# Antibody substitutions against a DUF3297 family protein

A phenylalanine sits on a short helix of this target, a DUF3297 family protein from a Betaproteobacteria bacterium, within a site made of helix, strands and loops. The binder is an antibody Fv. All structures and binding outcomes here are computed, with no affinity measurements behind them.

Target sequence: MTEPTEKPALPDHLSADPRSPHHHPAIFEHDIGIRLNDKERNDVEEYCISEGWVKVPVGNSRDRKGNPLTIKLKGKVEAYYR

Starting Fv: VH: QVQLVQSGAEVKKPGESVKVSCKASGYGSLGNRIHWVRQAPGQGLEWMGWINLNGGYTQYNEKFKGRVTITADKSTSTAYMELSSLRSEDTAVYYCARGGWELSYWGQGTTVTVSS VL: DIQMTQSPSSLSASVGDRVTITCKASQNIDKYLAWYQQKPGKAPKLLISSASTLRSGVPSRFSGSGSGTDFTLTISSLQPEDFATYFCQQAYRYSSTFGQGTKVEIK

This is the structural model for those sequences.
């Protein structure tokens, strides 16, 4: 049985977009949980704990680069490995 | 651990529809989508589309957009792919895979055979 | 759409050989290319992210290089378990596309 590498510390700012400077591929080898205001969310594309927001998709809409459009939802952000 | 378990093999006739399920355990919260990718015998991988399990948002390969429907049941962490108006060319192994843009986890595959 | 073209379509090699597989994108995809290994009857396995970053558990004999439109997967000393089909995939847009695959067979 092959196990994943040691879990890196979860950063303050993390993006699922591989083109983002806040993307860290090693983290995405693991399951990550996100809470906003103590409530679990399963649709987060990006978070920042210190600034207190998450980005979530807006329907099936796309930006000019073809990526899903997102909006920021503000609040207390917690990130953890599941 | 992330695991994707797909429904069993299907044999269909041309003109029928098939619906394949993909149950995800170890579901994550960040950048997770369920993709569907098929592989005809002796051929390469062909991306069909993805769904975000929580919000139900989808993206389809234009080639399949009129015939494929991807849905999800958040309460069971299960995604579904339904392909309608089947043709013999749709004979393939259908995979579900989890990831954002890269496909980190794959189901075992579901063989769909379309024959007269 | 972004088309991904692999070469060769197949190759025969012996254990210990250096194997090189190339992948060409129809437009600039920066470094956002992934490599997969697929053995018969099995689902693909993600080997390399972002052109050159090995996934955990992937042997160091695998390496990837390139950016823009031209990418290379290299196996420095082929092992028996490496006989498989290899696919590239652009991870630049969410509407993903794969190369047609390269089958590596035992000589």
């Amino acid at each position: 049985m092959t196990e994943p590498t040691e879990k890196p510390a979860l950063p303050d700012h993390l993006s699922a977009d591989p083109r983002s400077p806040h993307h860290h591929p090693a983290i995405f080898e693991h399951d990550i949980g996100i809470r906003l205001n103590d409530k679990e969310r399963n649709d987060v594309e990006e978070y920042c704990i210190s600034e207190g927001w998450v980005k979530v998709p807006v329907g099936n809409s796309r930006d000019r680069k073809g990526n899903p459009l997102t909006i920021k939802l503000k609040g207390k952000v917690e990130a953890y490995y599941r | 651990q992330v695991q994707l378990v797909q429904s069993g093999a299907e044999v269909k006739k041309p003109g029928e529809s098939v619906k394949v399920s993909c149950k995800a355990s170890g579901y994550g919260s960040l950048g997770n989508r369920i993709h569907w990718v098929r592989q005809a015998p002796g051929q390469g991988l062909e991306w069909m589309g993805w769904i975000n399990l929580n919000g139900g948002y989808t993206q389809y390969n234009e080639k399949f957009k009129g015939r494929v429907t991807i849905t999800a049941d958040k309460s069971t962490s299960t995604a579904y792919m339904e392909l309608s108006s089947l043709r013999s060319e749709d004979t393939a192994v259908y995979y579900c895979a989890r990831g954002g843009w890269e496909l980190s986890y794959w189901g075992q595959g579901t063989t769909v055979t379309v024959s007269s | 759409d972004i088309q991904m073209t692999q070469s060769p379509s197949s190759l025969s090699a012996s254990v210990g050989d250096r194997v090189t597989i190339t992948c060409k994108a129809s437009q600039n995809i920066d470094k956002y290319l992934a490599w997969y290994q697929q053995k018969p009857g099995k689902a693909p396995k993600l080997l390399i992210s972002s052109a050159s970053t090995l996934r955990s558990g992937v042997p160091s004999r695998f390496s990837g290089s390139g950016s823009g439109t031209d990418f290379t997967l290299t196996i420095s000393s082929l092992q028996p378990e490496d006989f498989a089909t290899y696919f590239c995939q652009q991870a630049y847009r969410y509407s993903s596309t794969f190369g047609q695959g390269t089958k590596v067979e035992i000589k």

Heavy and light chain residues carry the prefixes H: and L:, and target residues have none. Numbering is sequential along each chain, not an antibody scheme. Each variant is compared with the parent sequence, the best design so far.

## H:S29M and L:R55P

These substitutions lie in CDR-H1 and CDR-L2. The starting Fv has no reliable pose, so neither old residue has assignable contacts. Predicted affinity falls, and the start remains the parent sequence. The variant cannot be placed reliably either, leaving the decline unexplained.

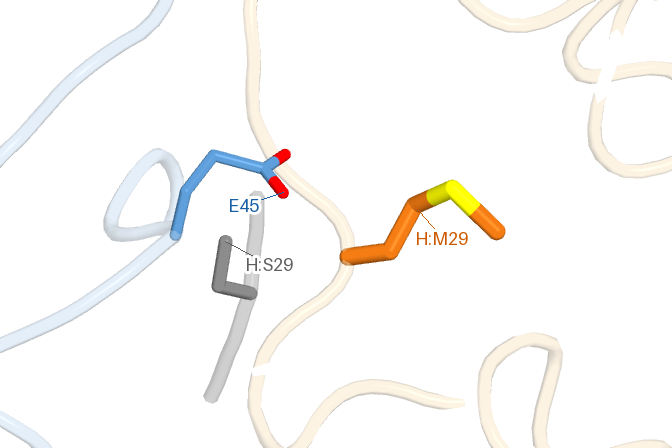
H:S29M near E45, with the old binder laid onto the new pose; close-ups show the old side chain gray, the new one orange and target residues blue. Only one of the repeated predictions is pictured each time, with dashes for its possible hydrogen bonds; the text follows the consensus of the predictions, so the two can differ.

## L:T53Y

The CDR-L2 threonine likewise has no assignable partners. With tyrosine, predicted affinity rises sharply, and this variant becomes the parent sequence. A defined pose emerges, with L:Y53 lying against helical P25, A26 and E29 and hydrogen bonding to E29. The ring probably covers a nonpolar patch too broad for threonine while offering a hydroxyl to the carboxylate.

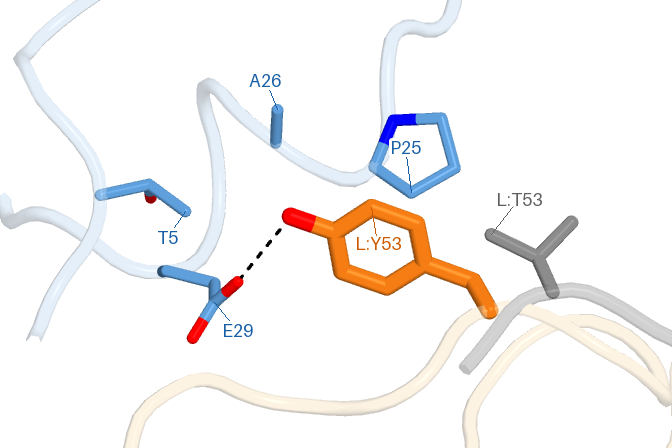
L:T53Y with T5, P25, A26 and E29.

## H:L30N and H:N54D

H:L30 nestles among L14, F28, I32, V44, E45 and Y47, and shares a backbone hydrogen bond with I32. H:N54, in CDR-H2, rests on N42 and bonds to its backbone. Predicted binding is much weaker, so both are dropped. No dependable pose remains. Asparagine likely suits the hydrophobic pocket poorly, and aspartate lacks the amide's hydrogen-bond donor.

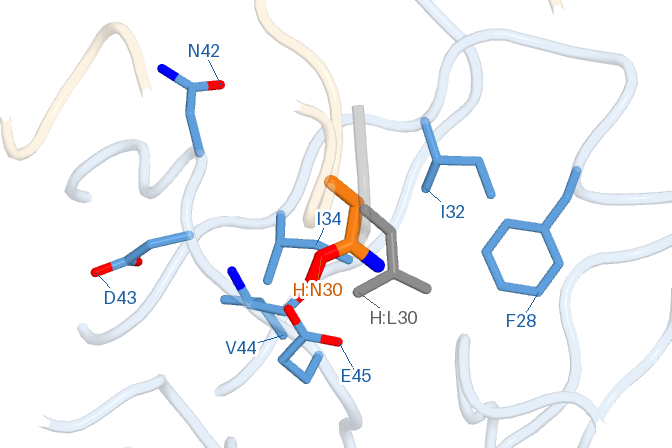
H:L30N with F28, I32, V44 and nearby target residues.

## L:A91Y

This CDR-L3 alanine only grazes P18. Predicted affinity is essentially unchanged, and alanine stays. Tyrosine also just brushes P18, so its bulk apparently adds little, and contacts elsewhere show both gains and losses.

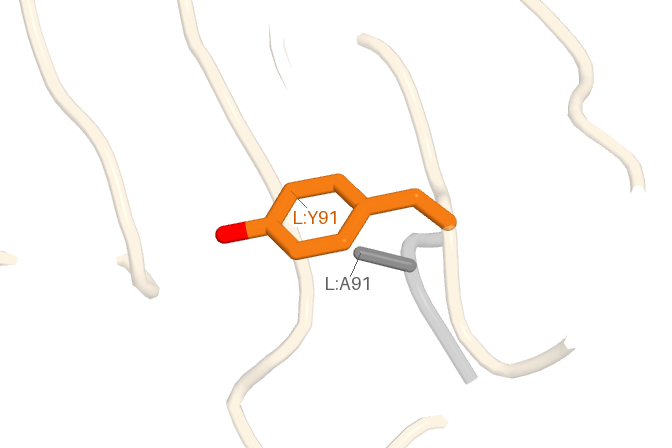
L:A91Y, with no target residue close enough to draw.

## H:W101G and L:Y94S

H:W101, in CDR-H3, covers A16, D17 and P18, while L:Y94 leans on N67 and P68. The predicted effect is strongly negative, and the parent sequence stands. Glycine scarcely reaches P18, and serine bonds to the G66 backbone. That bond probably cannot replace two rings packed against proline-bearing loops.

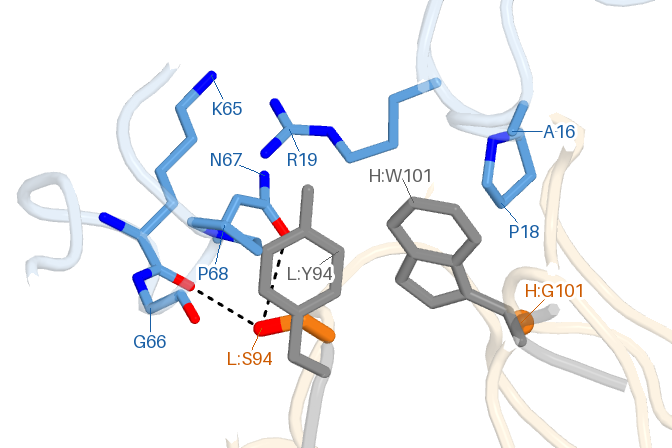
L:Y94S and H:W101G with A16, P18, N67, P68 and their neighbors.

## H:L30W and H:N54T

The pocket leucine and the asparagine beside N42 change again. Predicted affinity falls steeply, and neither substitution is kept. Tryptophan additionally reaches A16 and I34 and bonds to the V44 backbone, while threonine touches N42 without a hydrogen bond. However, the backbone bonds from H:30 to I32, H:G28 to R82 and H:G31 to V44 disappear. The larger ring may push CDR-H1 out of register.

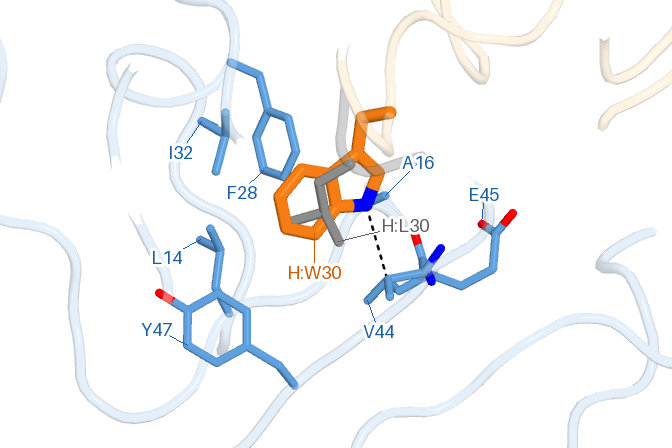
H:L30W among L14, F28, I32, V44 and surrounding residues.

## H:R33G and L:S56E

H:R33 forms a salt bridge with E45. L:S56 touches P4 and hydrogen bonds to T5 and E29. Predicted binding is far weaker, and the pair is discarded. The pose becomes uncertain, plausibly because E45 loses its partner while a new negative charge arrives beside E29.

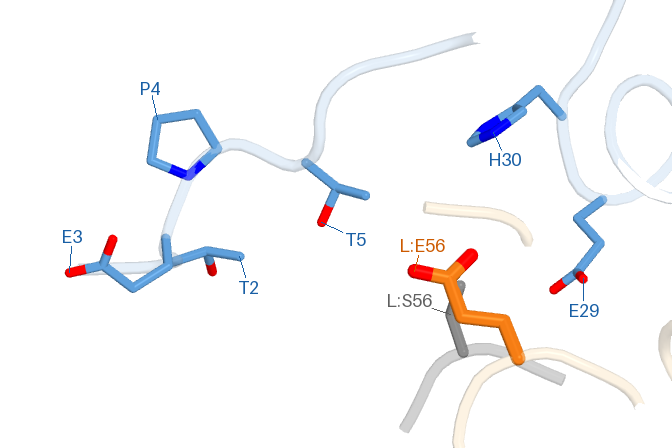
L:S56E near P4, T5, E29 and adjacent residues.

## H:R33Y and H:Y57N

H:R33 pairs with E45, and H:Y57 in CDR-H2 lies on P57 and G59. Predicted affinity drops substantially, leaving the parent sequence in place. H:Y33 packs against E45 and hydrogen bonds to it, whereas H:N57 meets N60 instead of the old partners. CDR-H1 also loses contacts with R82 and D31. Removing the ring from P57 may be costly, though the pair cannot be separated here.

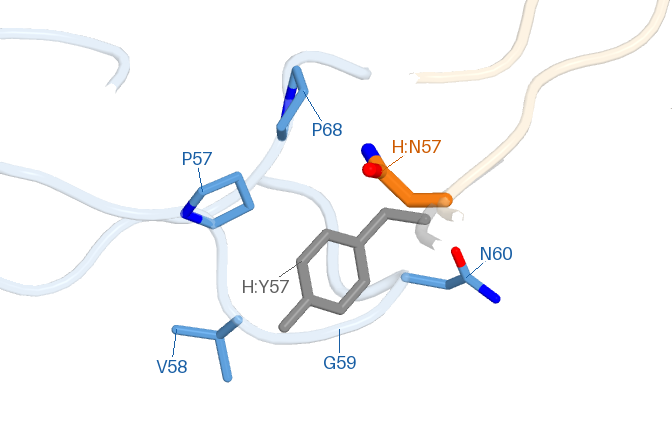
H:Y57N with P57, G59, N60 and nearby residues.

## L:Y53R and L:S56E

L:Y53 covers the helix, and L:S56 bonds to T5 and E29. The predicted effect is large and negative, so both revert. Arginine keeps P25 and A26 and forms a salt bridge with E29, but glutamate makes only glancing contact with T5 and E29. The new ion pair apparently cannot offset the lost ring and serine bonds.

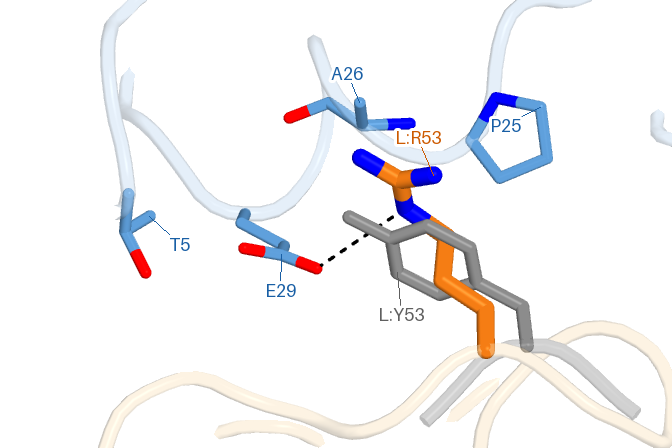
L:Y53R with T5, P25, A26 and E29.

## H:G28S and H:W101G

H:G28 bonds to R82 through its backbone, and H:W101 covers A16 through P18. Predicted binding weakens greatly, and the variant is set aside. It has no trustworthy pose. Loss of the tryptophan's surface is a likely contributor, and serine may also restrict CDR-H1.

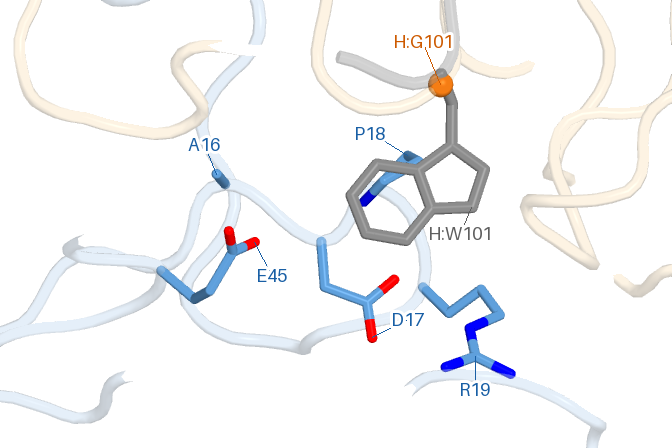
H:W101G with A16, D17, P18, R19 and E45.

## H:G31N

This glycine shares a backbone hydrogen bond with V44. Predicted affinity falls sharply, so glycine is retained. Asparagine touches F28, but the V44 bond is gone, as is the bond from H:S29 to the I32 backbone. The close main-chain approach probably leaves little room for a side chain.

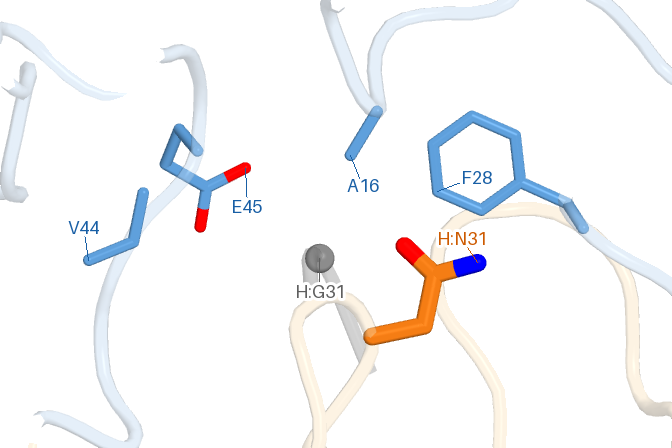
H:G31N with A16, F28, V44 and E45.

## H:W101K and L:R55Y

H:W101 lies over the P18 loop, and L:R55 rests against E29. Predicted binding is much weaker, and the parent sequence holds. Without a reliable pose the cause is uncertain, but lysine lacks a flat packing face and tyrosine removes a positive charge near E29.

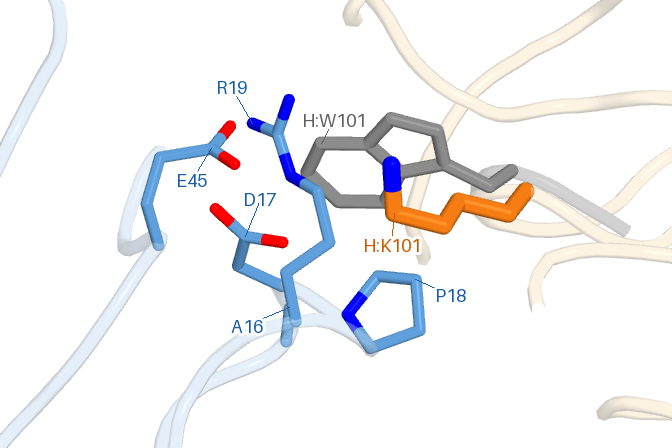
H:W101K near A16, D17, P18, R19 and E45, with the variant laid onto the earlier design's pose.

## L:Y53R and L:L54H

L:Y53 spans P25, A26 and E29, while L:L54 only skims E29. The predicted effect is strongly negative, and neither carries forward. No credible pose survives. Both variants containing L:R53 fare poorly, suggesting that the helix prefers a ring, although each has a second substitution.

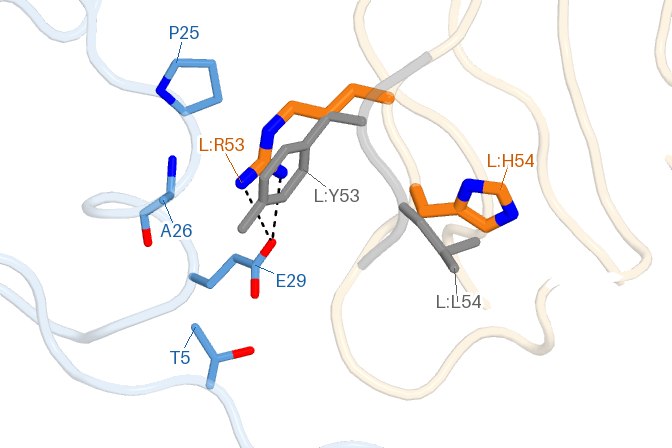
L:Y53R and L:L54H with T5, P25, A26 and E29.

## H:R33Y and L:Y32V

H:R33 makes the E45 salt bridge, and L:Y32 in CDR-L1 contacts P18 and R19. Predicted affinity rises, and both enter the parent sequence. H:Y33 hydrogen bonds to E45, and valine keeps only P18. L:S50 gains contact with P25 as H:W101 loses D17. The smaller valine may let the light chain settle differently, but neither substitution can be credited alone. Since H:Y33 is tolerated here, suspicion for the earlier decline shifts toward H:Y57N.

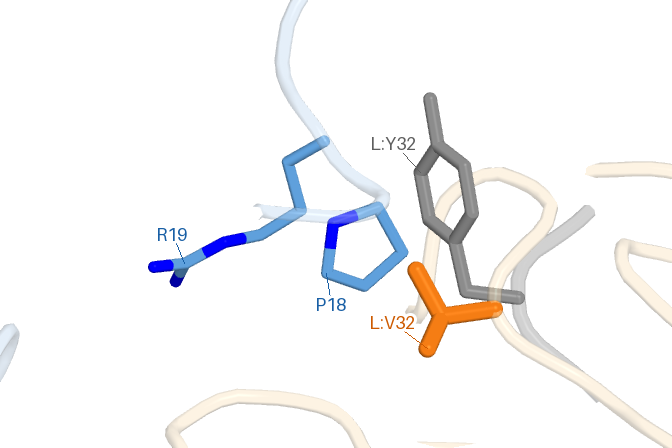
L:Y32V with P18 and R19.

## H:Y57F and H:T58H

H:Y57 now touches P57, G59 and N60, and the H:T58 backbone bonds to N60. Predicted binding is stronger, making this the new parent sequence. Phenylalanine packs against E45, P57 and P68. Histidine rests on N60 and hydrogen bonds to it, while its backbone engages both N60 and R62. A nonpolar ring beside the prolines and a polar ring on the loop plausibly complement each other, though their shares are unknown.

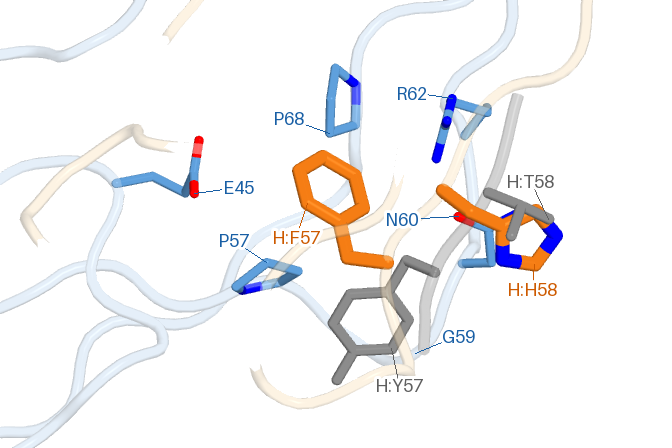
H:Y57F and H:T58H with E45, P57, G59, N60, R62 and P68.

## H:Y33I and L:Y94E

H:Y33 packs against and bonds to E45. L:Y94 now bonds to D17 and lies on P68. Predicted affinity falls a long way, and both tyrosines stay. Isoleucine makes no lasting target contact, glutamate turns to a salt bridge with R62, and H:L30 loses its backbone bond to I32. The new charge pair probably cannot replace two residues that both pack and hydrogen bond.

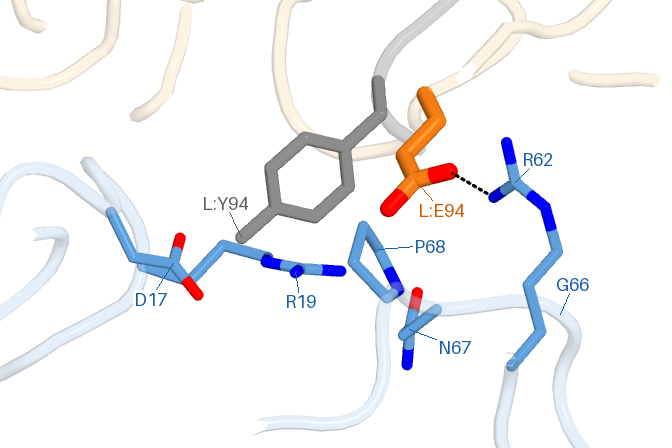
L:Y94E with D17, R62, P68 and neighboring residues.

## H:W101Y and L:Y53T

H:W101 rests on P18, and L:Y53 holds the helix. The predicted effect is heavily negative, so the parent sequence is unchanged. H:Y101 still meets P18, but threonine keeps only P25, giving up A26 and E29. Undoing the earlier favorable L:T53Y likely explains much of the loss.

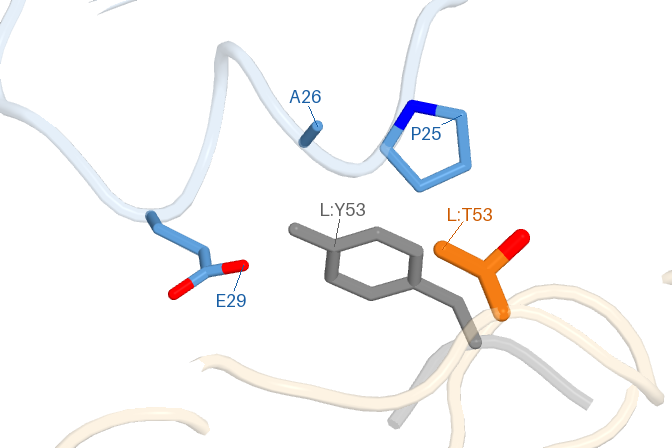
L:Y53T with P25, A26 and E29.

## H:G28L and L:R93Q

The H:G28 backbone bonds to R82, and L:R93 lightly touches R19. Predicted binding is weaker, and the pair is not kept. Both contacts persist, but H:S29 trades its R82 bond for one to the I32 backbone, and H:F57 moves from P57 toward N60 and R62. These shifts do not clearly explain the decline.

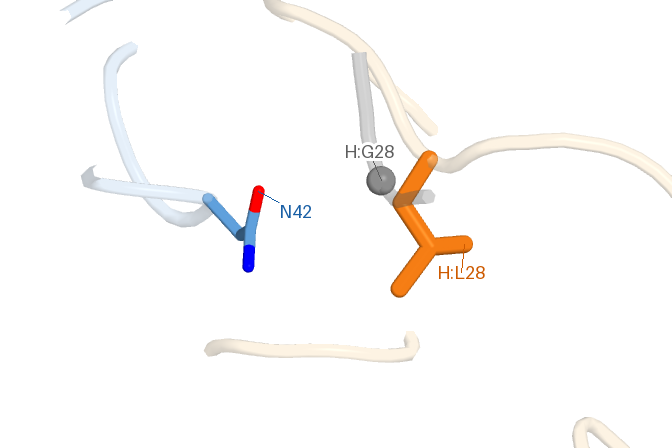
H:G28L near N42.

## The resulting design

The best design carries L:T53Y, H:R33Y, L:Y32V, H:Y57F and H:T58H. Its modelled interface is confident, and its predicted binding is far stronger than that of the start.

Final Fv: VH: QVQLVQSGAEVKKPGESVKVSCKASGYGSLGNYIHWVRQAPGQGLEWMGWINLNGGFHQYNEKFKGRVTITADKSTSTAYMELSSLRSEDTAVYYCARGGWELSYWGQGTTVTVSS VL: DIQMTQSPSSLSASVGDRVTITCKASQNIDKVLAWYQQKPGKAPKLLISSASYLRSGVPSRFSGSGSGTDFTLTISSLQPEDFATYFCQQAYRYSSTFGQGTKVEIK

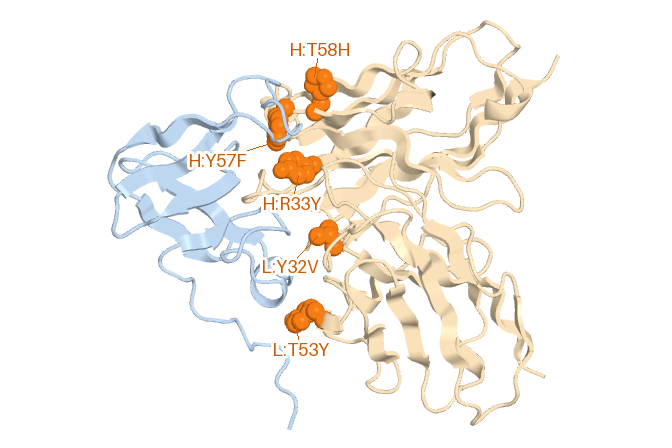
The final complex, with the target pale blue, the binder pale orange and side chains that differ from the start as orange spheres.

## What the predictions favor

The clearest preferences come from single substitutions: tyrosine at L:53, covering P25 and A26 and bonding to E29, and glycine at H:31, where the backbone meets V44.

The rest is inferred from paired substitutions and modelled contacts. The pocket around L14, F28 and I32 favors a medium hydrophobic residue, leucine at H:30, with its backbone bond intact. The proline-bearing surfaces favor rings: H:W101 on P18, H:F57 on P57 and P68, and L:Y94 on P68. A compact L:V32 suffices beside P18. Polar partners complete the interface, with H:Y33 at E45, H:H58 at N60, H:R98 at D31, and L:R55 and L:S56 at E29.

The predictions argue against adding bulk to the CDR-H1 glycines, making H:30 polar or oversized, placing glutamate at L:56, and stripping away the packing rings, even in exchange for a salt bridge.